# Nanobody variants against an alpha-L-fucosidase C-terminal domain-containing protein

The target was an alpha-L-fucosidase C-terminal domain-containing protein from the PVC group.

Target sequence: MGGRPIRSLVNENLAPYCQEDIRFTVKEGNLYAFVLARPTKDIVIKTLATGGLYEDEIARVSMLGSDERIEWNRSAAGLAIKLPQTLPGQRVVGFEIPAQ

Starting nanobody, numbered sequentially along the chain: QVQLQESGGGLVQPGGSLRLSCAASGDVSSIRAVGWYRQSPGKQRELVATIRSRRPITHVYSVKGRFTISRENAKNAWYLQMNSLKPEDTGVYYCHALTRNIDTSWGQGTQVTVSS

Structure prediction before any mutation:
């Protein structure tokens, strides 16, 4: 249930996504979630809410390119990730969610 | 990409029945779960029932025993049979699909009105 309009009329250099815009890939059973704009507040991934269509258990969440311990909680509102203290990269932030 | 089209909504008296249909097209082989959601006036969209490829069918408590979700693979279609309808079941009903790459799709919705 994605995002807002991709572009503004003003400037293509502005991020056309917001942090609620999430894209996924699956590799070797592991789920990867990519936040398409550099987050400035806690992240909520609604697709991964409890009681929705994604029912696989989530036991660990780590940030790609970082050793920072990630604080997270899963609820009916989504998978909530506390804003990490240090974000790698410039815009896109990735999270790995290993298979159970 | 997966496209979904709902049908079967309408006006019905309390105690009546309706059968909603959700037809899928596009990359239908990628679908791993389908759910029916509803949005009642003044409320948030809520999950009603799900069918997942490797899990038992799940219904929300308030509709348990009255609604049945089912699948017809030959037609790439899912159904919501709604029996013993109550005025509080009034709302827009949406079909929603999750793919194995966690992409999601929604239909446009179909109106169900339960009224005398």

All structures and binding changes described here were predicted by computation, and none was observed in an experiment.

## Around the target's F24 and G52

Binding-wise, the S29->F + T50->V + I102->W mutant was predicted to be greatly improved, and it became the running best. In CDR3, I102 had packed against the target's F24, L31 and Y54; the larger tryptophan kept these and also reached V26 and L48. In CDR2, valine retained threonine's contact with the target's L53 and added G52. F29, in CDR1, made no lasting contact, like the serine before it.

The binder also shifted. Its framework residues Y37 and R45 met the target's K46, with Y37 hydrogen-bonding to the backbone, while its R32 lost a salt bridge to the target's D56 and its L98 left Y54. Fuller burial of nonpolar surface was a plausible source of the gain, although this mutant could not apportion the credit.

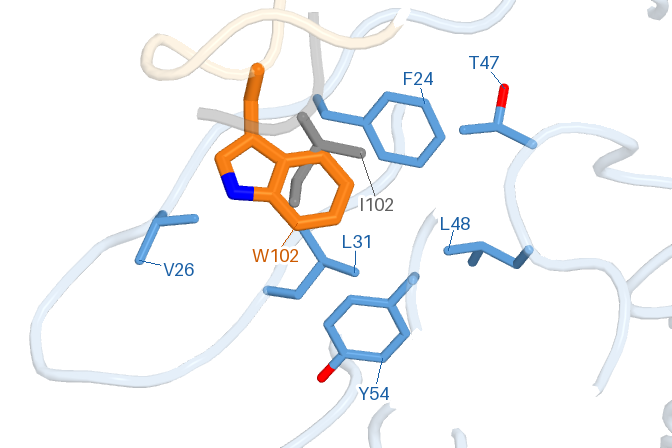
I102->W beside the target's F24, V26, L31, L48 and Y54, with the old side chain in gray, the new one in orange and target residues in blue. Dashes in these pictures mark polar contacts in a single prediction; the description keeps to bonds found in a majority of the models.

## CDR2 and the target's E55

R52->N + T104->P was a large predicted loss for binding. The binder's R52 had hydrogen-bonded to the backbone of the target's G51 and G52 and formed a salt bridge with E55, while T104 in CDR3 had rested on the target's F24. No reliable pose emerged for the mutant. Asparagine lacks arginine's reach and charge, and proline restricts the backbone, so either could have been responsible.

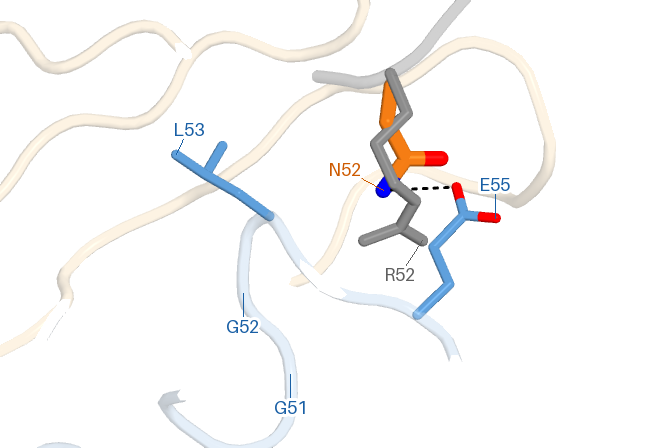
R52->N beside the target's G51, G52, L53 and E55.

Judged against the running best, R52->S + T58->I conferred much weaker predicted binding. Serine could hydrogen-bond to the target's E55, but the salt bridge and the backbone hydrogen bonds were gone. Position 58, also in CDR2, had no stable contact before or after, which made the loss of arginine the likelier cause.

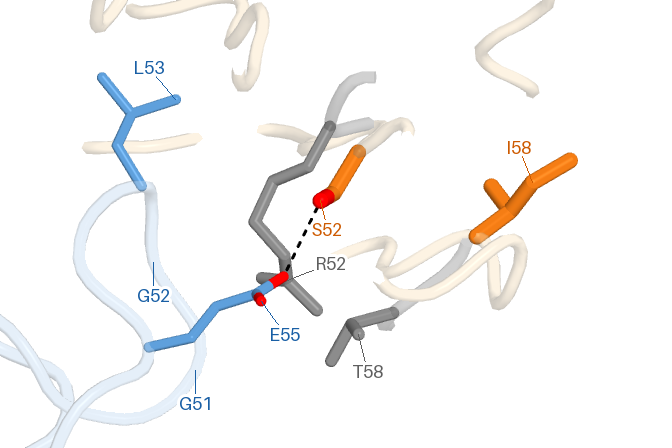
R52->S + T58->I with the target's G51, G52, L53 and E55.

With R52->K applied, binding was predicted to be roughly maintained, and arginine stayed in the running best. Lysine gave up the backbone hydrogen bonds but still lay against the target's E55 and formed the salt bridge. This suggested that a positive charge on a long side chain mattered more than those hydrogen bonds.

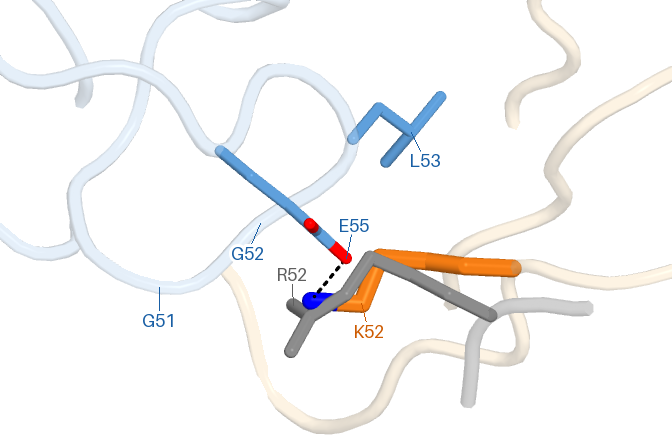
R52->K next to the target's G51, G52, L53 and E55.

R55->H + L98->Y sharply weakened predicted affinity for the target. In CDR2, the binder's R55 had formed another salt bridge to the target's E55, and in CDR3 its L98 had packed on L53. The mutant could not be placed with confidence, so the effect of a shorter, mostly neutral histidine could not be separated from that of a bulky tyrosine.

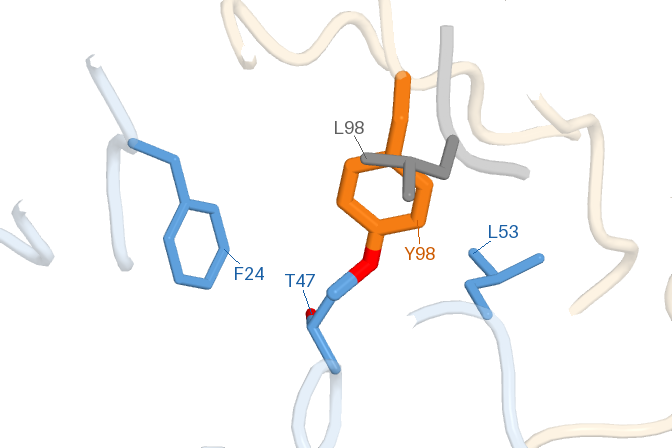
L98->Y near the target's F24, T47 and L53.

Set against the running best, the R52->Y mutant was predicted to bind more weakly. Tyrosine hydrogen-bonded to the backbone of the target's G52 and lay against G52, L53 and E55, but could form no salt bridge. The binder moved, losing the contacts of Y37 and R45 with the target's K46. In exchange, its R32 paired with D56, its Q44 hydrogen-bonded to K46 and its L47 met L53. Aromatic packing apparently could not replace the charge.

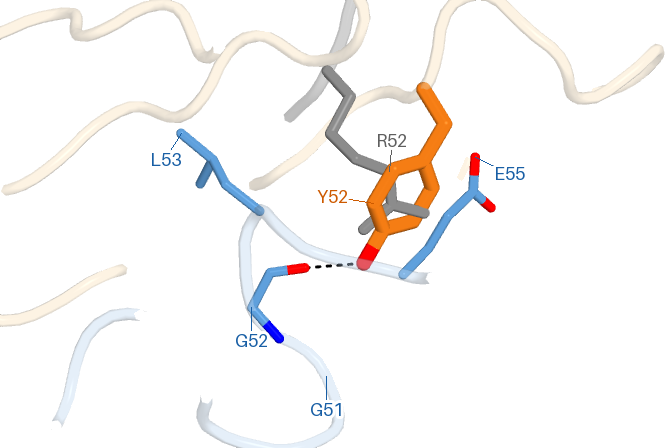
R52->Y alongside the target's G51, G52, L53 and E55.

## CDR3 and the interface margins

In modelled binding, the R54->G + W102->L + T104->S mutant was impaired. Leucine at 102 kept the target's F24, L31 and Y54 and touched T47, but did not reach V26 or L48. Serine at 104 lost threonine's contact with F24, and position 54 in CDR2 had no steady partner in either form. The binder slid back toward its starting arrangement, regaining the R32 salt bridge to the target's D56 and losing its Y37 and R45 contacts with K46. Reduced nonpolar packing by CDR3 was the probable explanation.

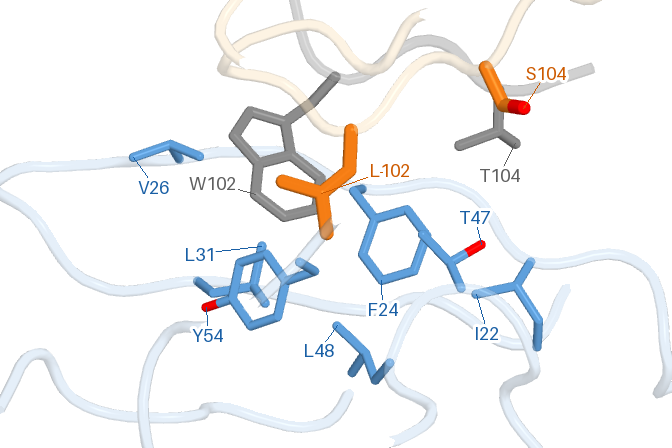
W102->L + T104->S among the target's F24, V26, L31, T47, L48 and Y54.

V34->A + R55->E + L98->V was approximately binding-neutral in the predictions and was not carried forward. Position 34 in CDR1 only grazed the target's L53 with either side chain, and valine at 98 packed on L53 as leucine had. Reversing the charge at the binder's position 55 removed its salt bridge to the target's E55. Unless the other changes compensated, that bridge was dispensable.

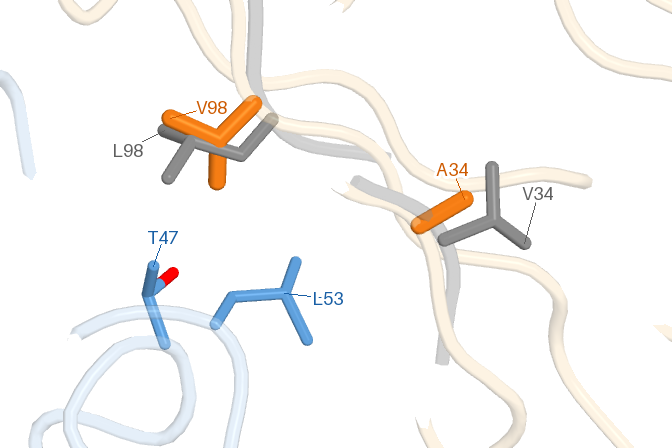
L98->V + V34->A near the target's T47 and L53.

Relative to the running best, S53->G + N101->D conferred improved predicted binding, and both changes were kept. Neither position 53 in CDR2 nor position 101 in CDR3 touched the target consistently, before or after, so the contacts did not explain the gain. Altered loop flexibility or longer-range electrostatics remained possibilities.

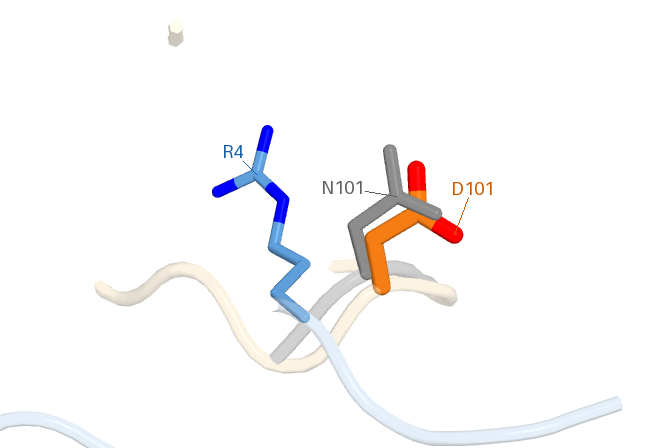
N101->D shown with the target's R4.

With D103->Q applied, binding was expected to be enhanced, and this mutant became the running best. Neither aspartate nor the neutral glutamine made a lasting contact from this CDR3 position. Elsewhere, the binder's Y37 gained packing against the target's L53, hinting at an indirect effect on how the binder sat.

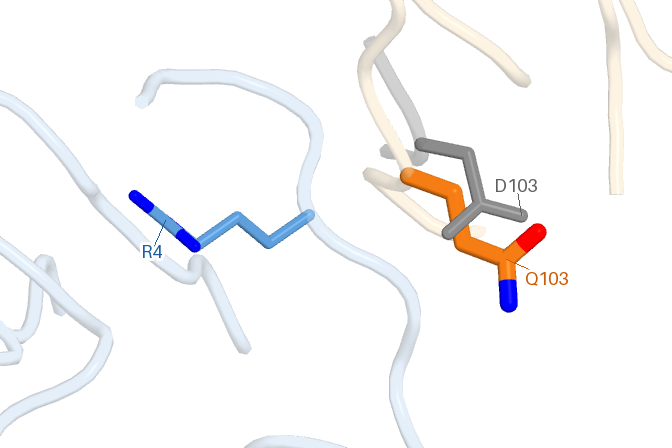
D103->Q shown with the target's R4.

## Around the target's L53 and Y54

A33->S left predicted affinity essentially as it was, and alanine was retained. Serine at this CDR1 position preserved the packing on the target's L53 and added a hydrogen bond to its backbone. The bond may only have repaid the cost of removing water from the hydroxyl.

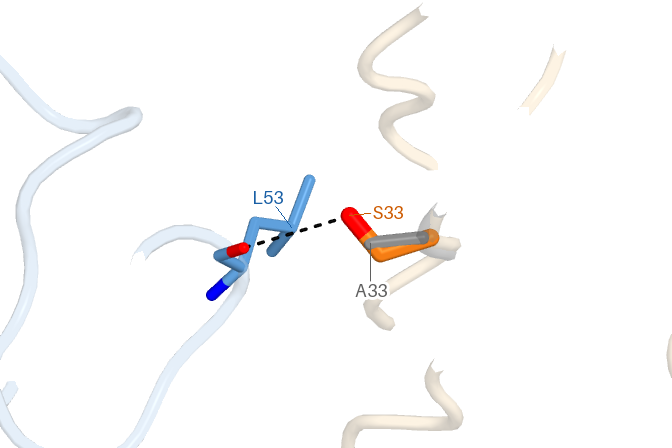
A33->S beside the target's L53.

The W102->L mutant was predicted to bind far more weakly than the running best. Leucine again held the target's F24, L31 and Y54 while losing V26 and L48. The pose shifted: the binder's Y37 left K46 and L53, its R32 returned to D56, and both R32 and L98 settled on Y54. Made alone, this change showed that position 102 mattered in its own right. Tryptophan seemed both to fill the nonpolar site and to hold the binder where its framework could engage.

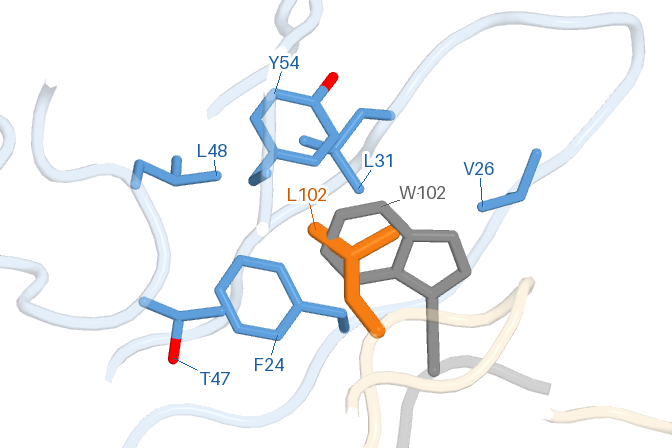
W102->L among the target's F24, V26, L31, L48 and Y54.

As for binding, the V50->T mutant was severely impaired in the model. Threonine still packed on the target's G52 and L53, and the only contact lost was between the binder's Y37 and L53. Because the two side chains are nearly the same shape, the likely penalty was placing a hydroxyl where a methyl group had faced nonpolar surface.

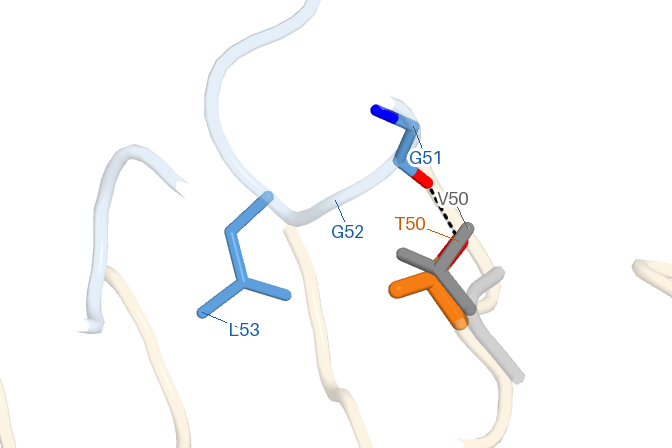
V50->T against the target's G51, G52 and L53.

L98->F + W102->F was a large loss for computed binding. No dependable pose was found, so the fate of leucine's packing on the target's L53 and tryptophan's on the site around F24 was unknown. Phenylalanine may have been too small at 102 or too bulky at 98. The latter reading agreed with the earlier mutant carrying tyrosine at 98, although neither ring was tested alone.

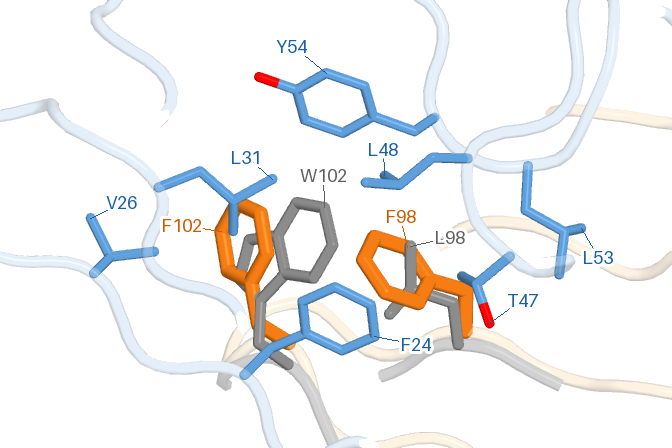
W102->F + L98->F with the target's F24, V26, L31, L48, L53 and Y54.

Compared with the running best, V50->H + W102->V conferred greatly diminished predicted binding. Histidine kept the target's L53 but exchanged G52 for packing and a hydrogen bond with E55, while valine at 102 fell short of V26 and L48. In the shifted pose, the binder's R32 and R52 formed salt bridges with the target's D56, but its A33 left L53 and its Y37 left K46. The new polar contacts apparently did not make up for the lost packing.

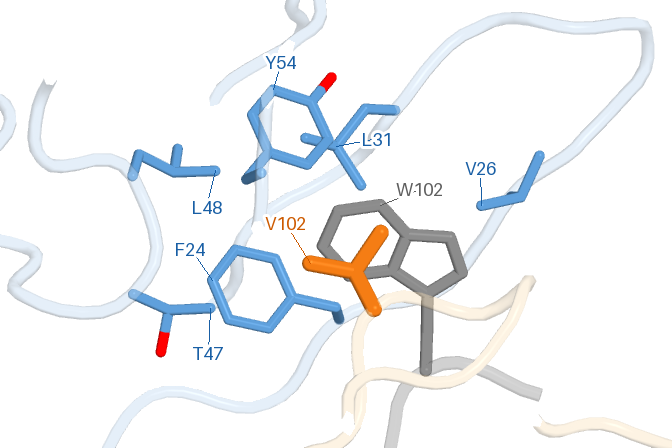
W102->V among the target's F24, V26, L31, L48 and Y54.

With V50->T + W102->L applied, binding was predicted to be much reduced, as it had been with each change separately. Threonine now touched only the target's L53, and leucine again missed V26 and L48. The binder moved, with R32 reaching the target's Y54 and D56, L47 meeting G52, and Y37 parting from K46 and L53. There was no sign that either change offset the other.

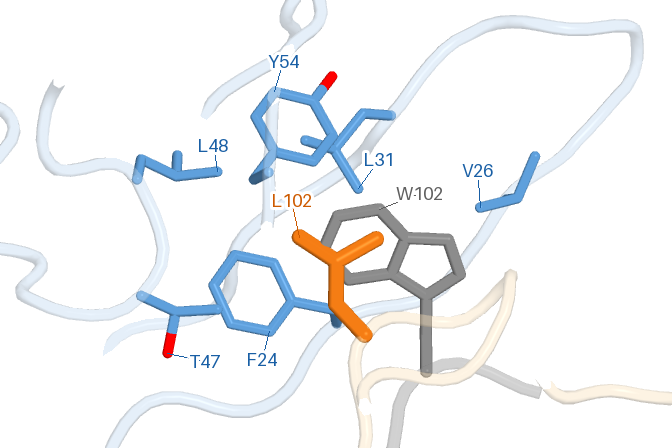
W102->L, from the double mutant, with the target's F24, V26, L31, L48 and Y54.

V34->P + H96->S greatly weakened modelled affinity. At the base of CDR3, H96 had hydrogen-bonded to the target's T47 and packed on T47 and L53, whereas V34 had only brushed L53. The mutant gave no trustworthy pose. Serine may have been too short to span these residues, or proline may have distorted the binder's fold.

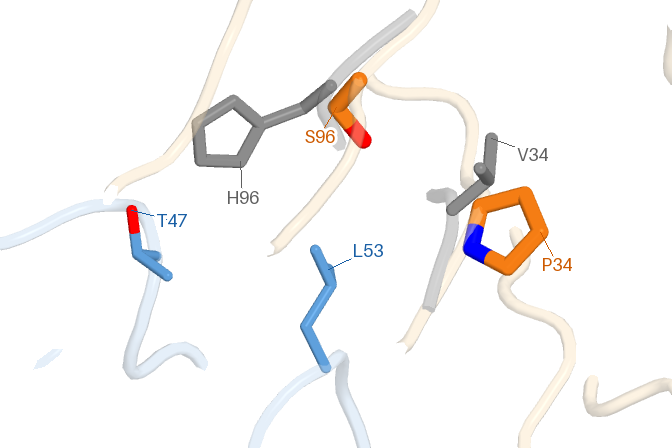
H96->S + V34->P, overlaid on the earlier design's pose, near the target's T47 and L53.

## The interface as a whole

The best design carried S29->F + T50->V + S53->G + N101->D + I102->W + D103->Q. It was predicted to bind far better than the starting nanobody, with a confidently modelled interface.

Final sequence: QVQLQESGGGLVQPGGSLRLSCAASGDVFSIRAVGWYRQSPGKQRELVAVIRGRRPITHVYSVKGRFTISRENAKNAWYLQMNSLKPEDTGVYYCHALTRDWQTSWGQGTQVTVSS

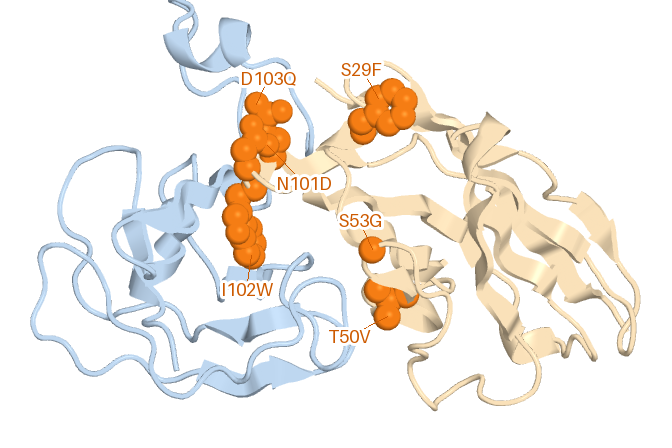
The final complex, with the target in pale blue, the binder in pale orange and side chains that differ from the start as orange spheres.

The predictions favored a binder with tryptophan at 102, filling the site formed by the target's F24, V26, L31, L48 and Y54. They also favored nonpolar valine at 50, against the target's G52 and L53, and arginine or lysine at 52, paired with its E55.

Around the target's L53, alanine or serine suited the binder's position 33, and leucine or valine appeared to suit 98. The binder's H96 and T104 contacted the target's T47 and F24 respectively, though neither was changed alone. Its framework completed the interface, with Y37, R45 and W106 on the target's K46, and Q44, E46 and L47 along A49, A76 and A77. Glycine at 53 together with aspartate at 101, and glutamine at 103, were favored without steady contacts of their own.

The predictions argued against smaller side chains at 102, polar ones at 50 and uncharged ones at 52. With less certainty, since these came only in combination, they disfavored aromatic rings at 98 and proline at 34 or 104. Shifted poses that gained a salt bridge to the target's D56 while drawing the binder's Y37 away from K46 consistently accompanied weaker predicted binding.